Researcher: One lysine of the target, large ribosomal subunit protein bL17 from an unclassified Elusimicrobiota bacterium, meets the starting nanobody through both its charge and its backbone. Here are the sequences, each numbered consecutively rather than by an antibody scheme.

Target: MKNVKNRKIGRETQHRFSTLRSLSTALIENESIKTTLPKAKELVKYASKIITKAKKGGLANRRLVLRDIKSSLAISKLFGPLSERFKDRPGGYTRIYKLGRRVSDGSEMAIVKLVE

Starting nanobody: QVQLVESGGGLVQAGGSLRLSCAASGRNISNFDMGWFRQAPGKEREIVGAIESIGGITYYADSVRGRVTISRDYAQNTVYLQMNSLKPEDTAVYYCAALELLGPGGRLDSPVKIYWGQGTQVTVSS

The two are predicted to dock like this:
């Protein structure tokens, strides 16, 4: 039971985190992303942790962020302009715009946007 | 880069119909997912309907499903929202949005850039 549960959950969890890393990178680079609402809600939590670490700065926090974000453009943005933009904000770096369900497949869609 | 001007709002009796227009300038609407949002006083801005640039896939909020239709006129570079069977709860400012997809087309996940219009008031009297 535990072994079967770990196999299925572990594989789906690794795929989900790989997707979240990609979405976070795109969000940081482009500041807005269209995605499904479930992914948007997870992305908000994931990206918030990354931005909070980036705001703390220093080599240690840079190394922690690099475990998740590989894009040099995104890293530069996180530790530069985004850290400055959010320096006095304790959280809430993103906003979700709900788009509703696609007619074709019923997927609930959303836009995640970095706040100004 | 793209400017959006909404029109067609106004006062209408419950059960009536309105057609909102969103005239785009500066760029062709074929390059965007196009959408209509609305915001009532004291409420969050919510989707009404949208249409994807590729494939023409449409989205509608559950609250308006079956009562609204989004369409495009490429020759006039204009997006329309046809609203029927209007209810007092449809009273809101209606905003046009152009969503520029920055990634490969046809994917559910894509970076976007959002352009908003100024809004047009719709008031539905009982």

How do they fit together?

Modeller: That lysine, K34, forms salt bridges with the binder's D33 and E52, while the binder's S110 and V112 in CDR3 pair backbone to backbone with its strand. All structures and binding effects here are computed and would need experimental confirmation. Each candidate is compared with the template, the best design so far, and only improvements carry forward.

Researcher: What does L99D in CDR3 do?

Modeller: It is expected to reduce affinity sharply. The binder's leucine rests against target I111, and with aspartate no reliable pose emerges. A charge probably suits that hydrophobic spot poorly.

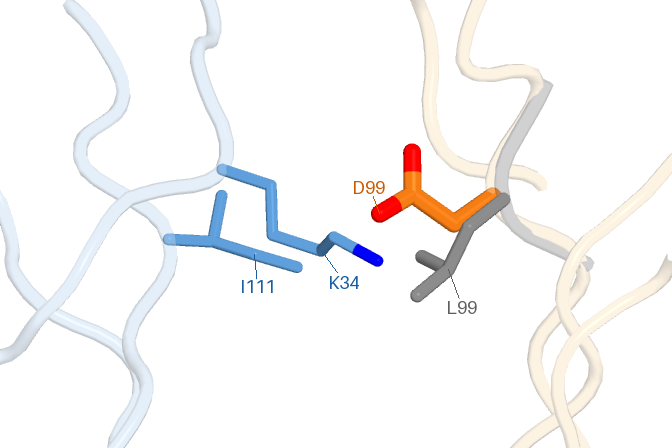
L99D laid onto the template's pose near target K34 and I111, with the old side chain gray, the new orange and target residues blue. Throughout, dashed lines are the polar contacts of just the one model drawn; the discussion ignores those that don't recur across predictions.

Researcher: And T58W+P111W?

Modeller: That candidate is expected to be a much weaker binder. In the template, T58 in CDR2 makes a backbone hydrogen bond with target V103, and P111 lies against target N30. The pose becomes uncertain; either tryptophan could be too bulky.

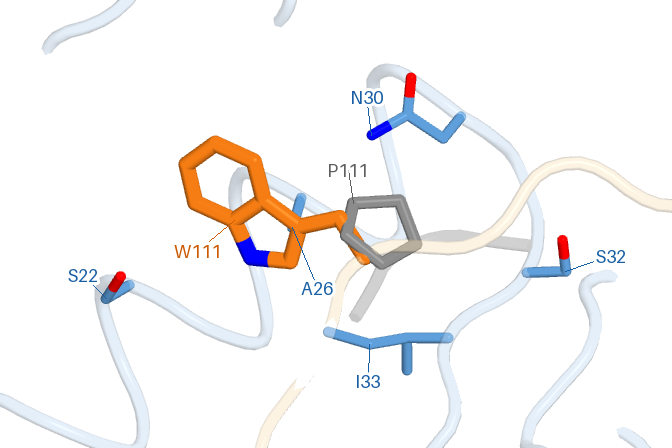
P111W beside target A26, N30 and S32.

Researcher: How about L102N+S110Q?

Modeller: It underperforms badly in silico. The binder's L102 touches target N30 and S110 pairs with the K34 backbone, but the candidate has no dependable placement. Neither mutation can be singled out.

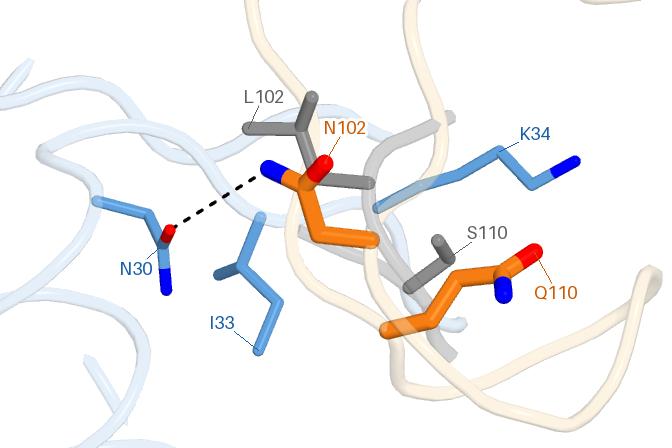
S110Q and L102N near target N30, I33 and K34.

Researcher: What happens with I57R+L108D+P111V?

Modeller: Together they are predicted to improve binding, and become the template. The binder's L108 lay against target R102 and M109; aspartate instead touches T36 and forms salt bridges with K39 and R102, plausibly a better match for these basic neighbours. Binder position 57 shifts from target R102 to V103, and V111 keeps the N30 contact. The salt bridges to target K34 disappear, so they seem dispensable. Credit belongs to the set.

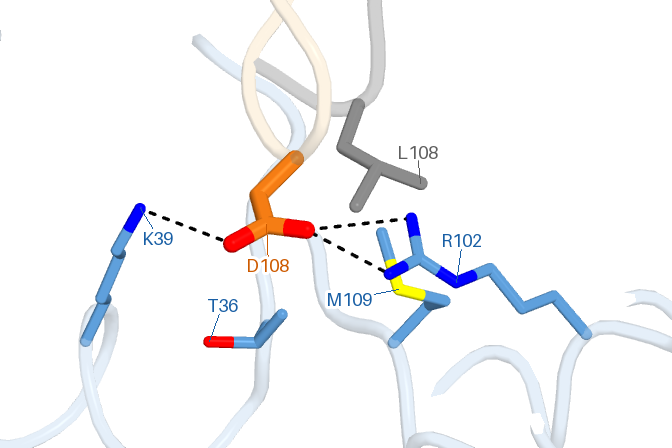
L108D among target T36, K39, R102 and M109.

Researcher: What about S110Q+V112T?

Modeller: The pair is expected to hurt. The binder's Q110 retains the backbone bond with target K34. T112 adds hydrogen bonding to target S32 but loses valine's contact with I33. Hydrophobic contact may matter more here, though glutamine could also contribute.

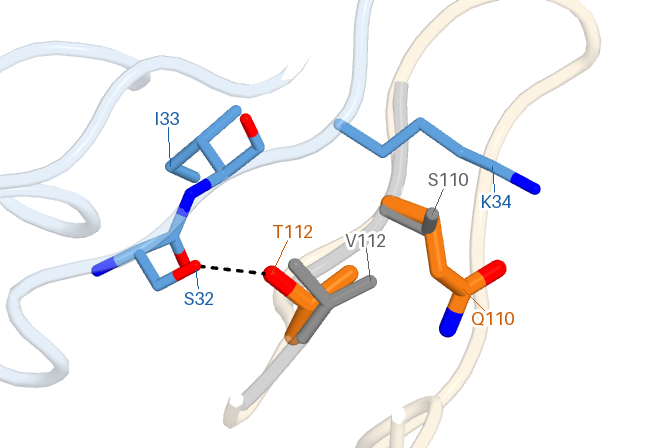
V112T and S110Q along target S32, I33 and K34.

Researcher: And L99P+V112Y?

Modeller: They are predicted to impair binding severely, leaving no trustworthy pose. The binder's L99 covers target I111, and V112 fits against S32, I33 and K34. Proline may distort the loop, or tyrosine may crowd the strand.

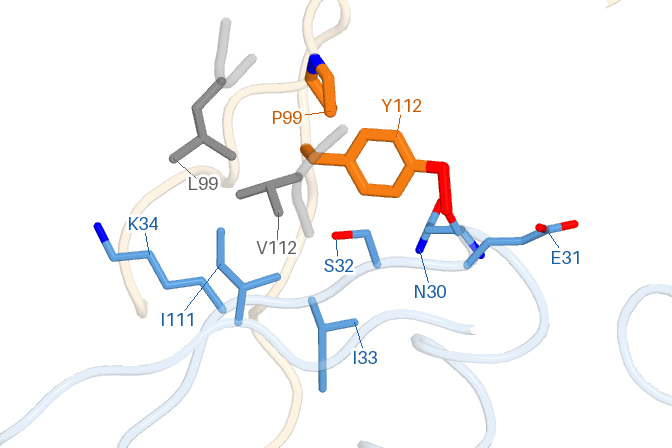
V112Y and L99P near target S32, I33, K34 and I111.

Researcher: What does V112E do alone?

Modeller: A large drop in affinity is expected, and the binder's placement becomes unreliable. Although target K34 is close, valine's snug fit beside I33 apparently cannot be traded for a longer, charged side chain.

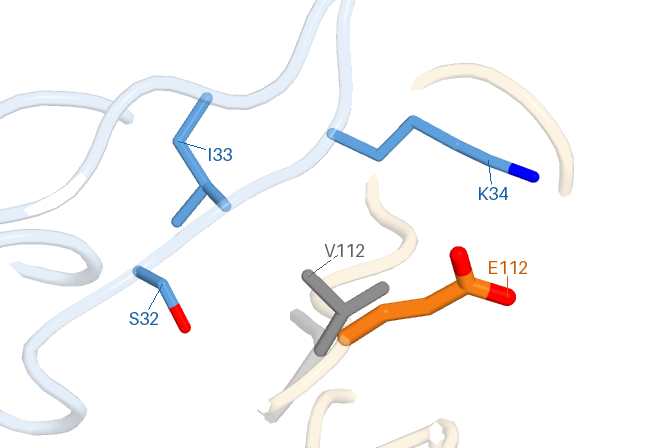
V112E laid onto the template's pose beside target S32, I33 and K34.

Researcher: How does L102G+D108S fare?

Modeller: It underperforms heavily in silico, with no settled pose. The binder's L102 only grazes target N30, whereas D108 bridges to target K39 and R102. Losing that charge is a plausible cause, but glycine could also loosen CDR3.

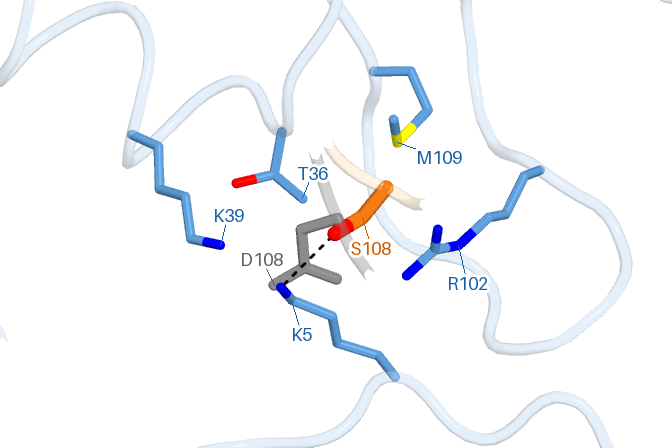
D108S near target T36, K39 and R102.

Researcher: And D108W+S110D+I114Y?

Modeller: This is expected to be a far weaker binder. The template uses D108 for its salt bridges, S110 to pair with target K34, and I114 to touch target K113. With all of them changed and no credible pose, the cause stays unresolved.

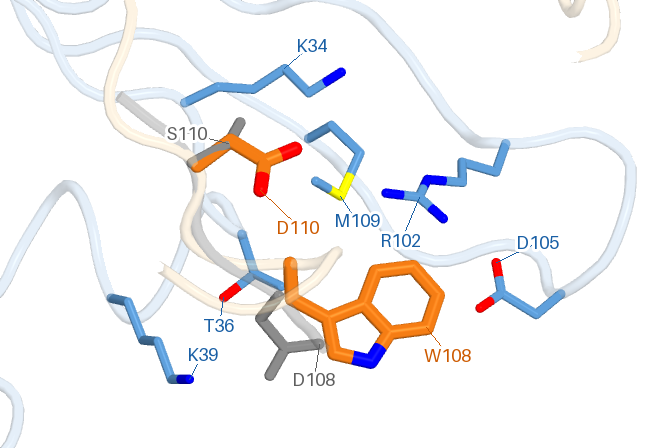
D108W and S110D near target K34, T36, K39 and R102.

Researcher: What about Y59T+D109T+S110G?

Modeller: They are expected to hurt considerably. The binder's T109 touches target L23 and T35, but lacks aspartate's hydrogen bond to T35 and salt bridge with K39. G110 keeps the backbone pairing, though it may be too flexible. Binder position 59 brushes target R101 before and after, and now target L99 too.

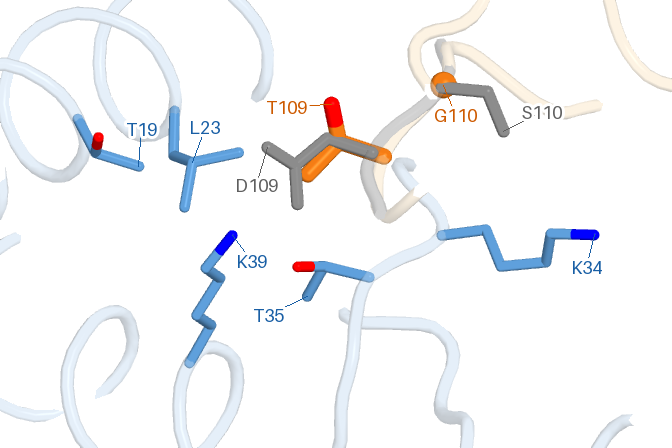
D109T and S110G near target L23, K34, T35 and K39.

Researcher: And Y59G+D109Y?

Modeller: This candidate outperforms the template in silico and replaces it. The binder's Y109 gives up aspartate's bonds to target T35 and K39, but lies against L23, A26 and I33, a hydrophobic patch that plausibly suits a ring. So aspartate is not essential there. The binder's D108 keeps target K39, loses R102 and T36, and gains T19 contact and a backbone hydrogen bond to T35. G59 makes no lasting contact, and its share of the gain is unknown.

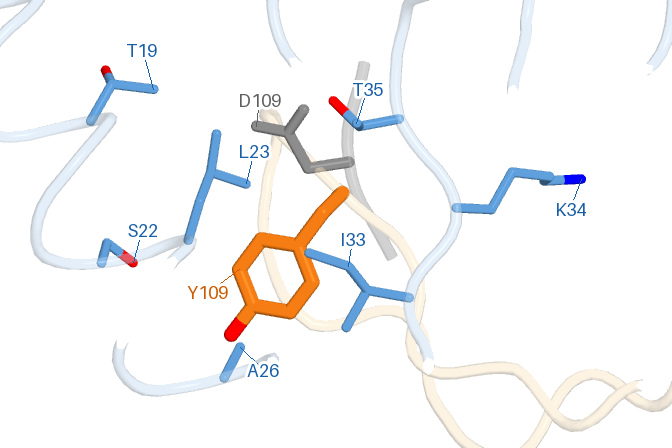
D109Y beside target L23, A26, I33 and T35.

Researcher: What do L99F+Y109R+S110N do?

Modeller: They are predicted to impair binding greatly, and no convincing pose remains. The mutations alter the binder's contacts with target I111, the patch around L23, and K34. Arginine seems ill suited to that patch, but it is not tested alone.

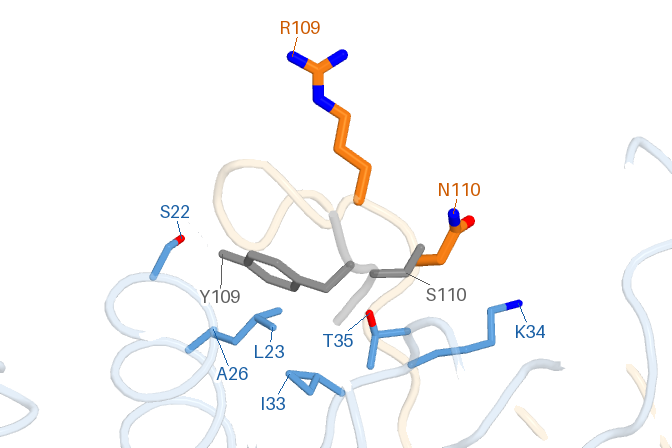
S110N and Y109R laid onto the template's pose near target L23, A26, I33 and K34.

Researcher: How about G59R?

Modeller: It is expected to enhance affinity, and joins the template. Where glycine offered no steady contact, this CDR2 arginine hydrogen-bonds to the backbone of target L99. As the only mutation, it earns the credit, probably through its reach and hydrogen-bond donors.

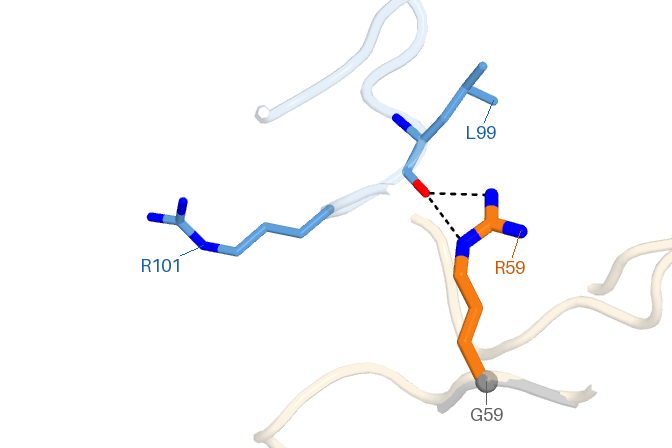
G59R beside target L99 and R101.

Researcher: And I114W?

Modeller: Affinity is expected to fall steeply. Tryptophan keeps isoleucine's contacts with target I111 and K113, adds Y97 and hydrogen-bonds to S32, while binder E44 gains a salt bridge with target R95. However, binder V112 loses its backbone bond to S32, and R57 leaves target V103. The larger ring may push the binder out of position.

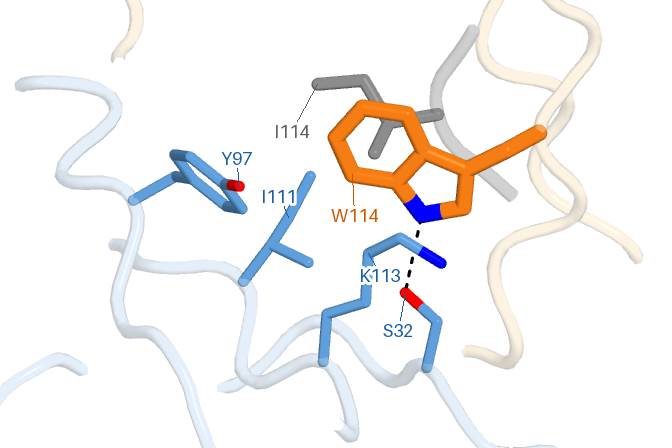
I114W among target S32, Y97, I111 and K113.

Researcher: What about D108G+V111A+V112T?

Modeller: That combination is expected to be a much weaker binder. Its G108 keeps the backbone bond to target T35 but loses T19 and the K39 salt bridge. A111 still touches target N30. T112 hydrogen-bonds to target S32 but leaves I33 and I111. The lost charge and hydrophobic contacts may both count.

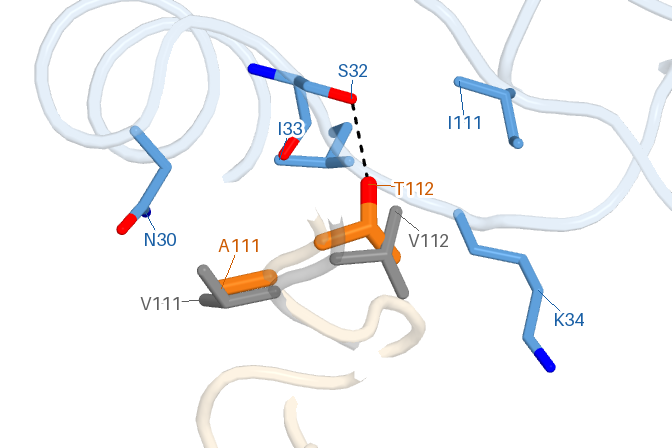
V112T and V111A near target N30, S32, I33 and I111.

Researcher: Which design is best overall?

Modeller: The one carrying I57R+Y59R+L108D+D109Y+P111V relative to the start. It is predicted to bind far better than the starting nanobody, with a confidently modelled interface.

Final nanobody: QVQLVESGGGLVQAGGSLRLSCAASGRNISNFDMGWFRQAPGKEREIVGAIESIGGRTRYADSVRGRVTISRDYAQNTVYLQMNSLKPEDTAVYYCAALELLGPGGRDYSVVKIYWGQGTQVTVSS

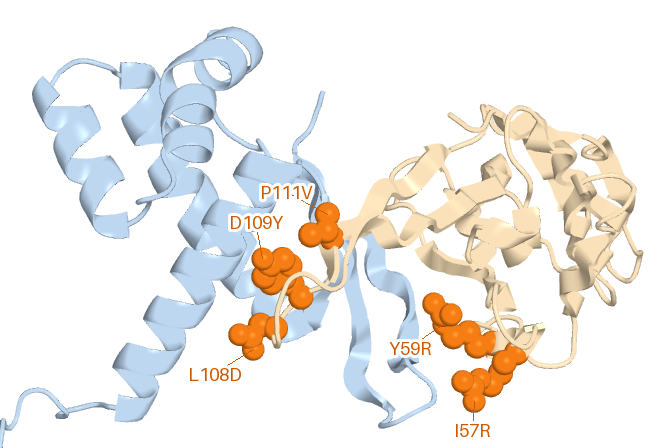
The final complex, with the target pale blue, the binder pale orange and side chains differing from the start as orange spheres.

Researcher: So what does this target want from a binder?

Modeller: The predictions favor a CDR3 whose backbone pairs with the target strand from S32 to T35. Along it, they favor aspartate at binder position 108 for target K39, tyrosine at 109 for the L23, A26 and I33 patch, serine at 110, and valine at 111 and 112. Most of those preferences come from combined mutations, so they are tentative individually.

Single mutations give firmer support to the binder's V112, to moderately sized hydrophobic L99 and I114 against target I111 and K113, and to R59 reaching the target's L99 backbone. In the framework, binder I47 and W116 rest against target L99 and Y97.

The predictions argue against acidic side chains at binder positions 99 and 112, tryptophan at 114 and, less directly, removing the charge at 108. Extra contacts do not appear to pay when they cost hydrophobic fit or disturb the strand pairing.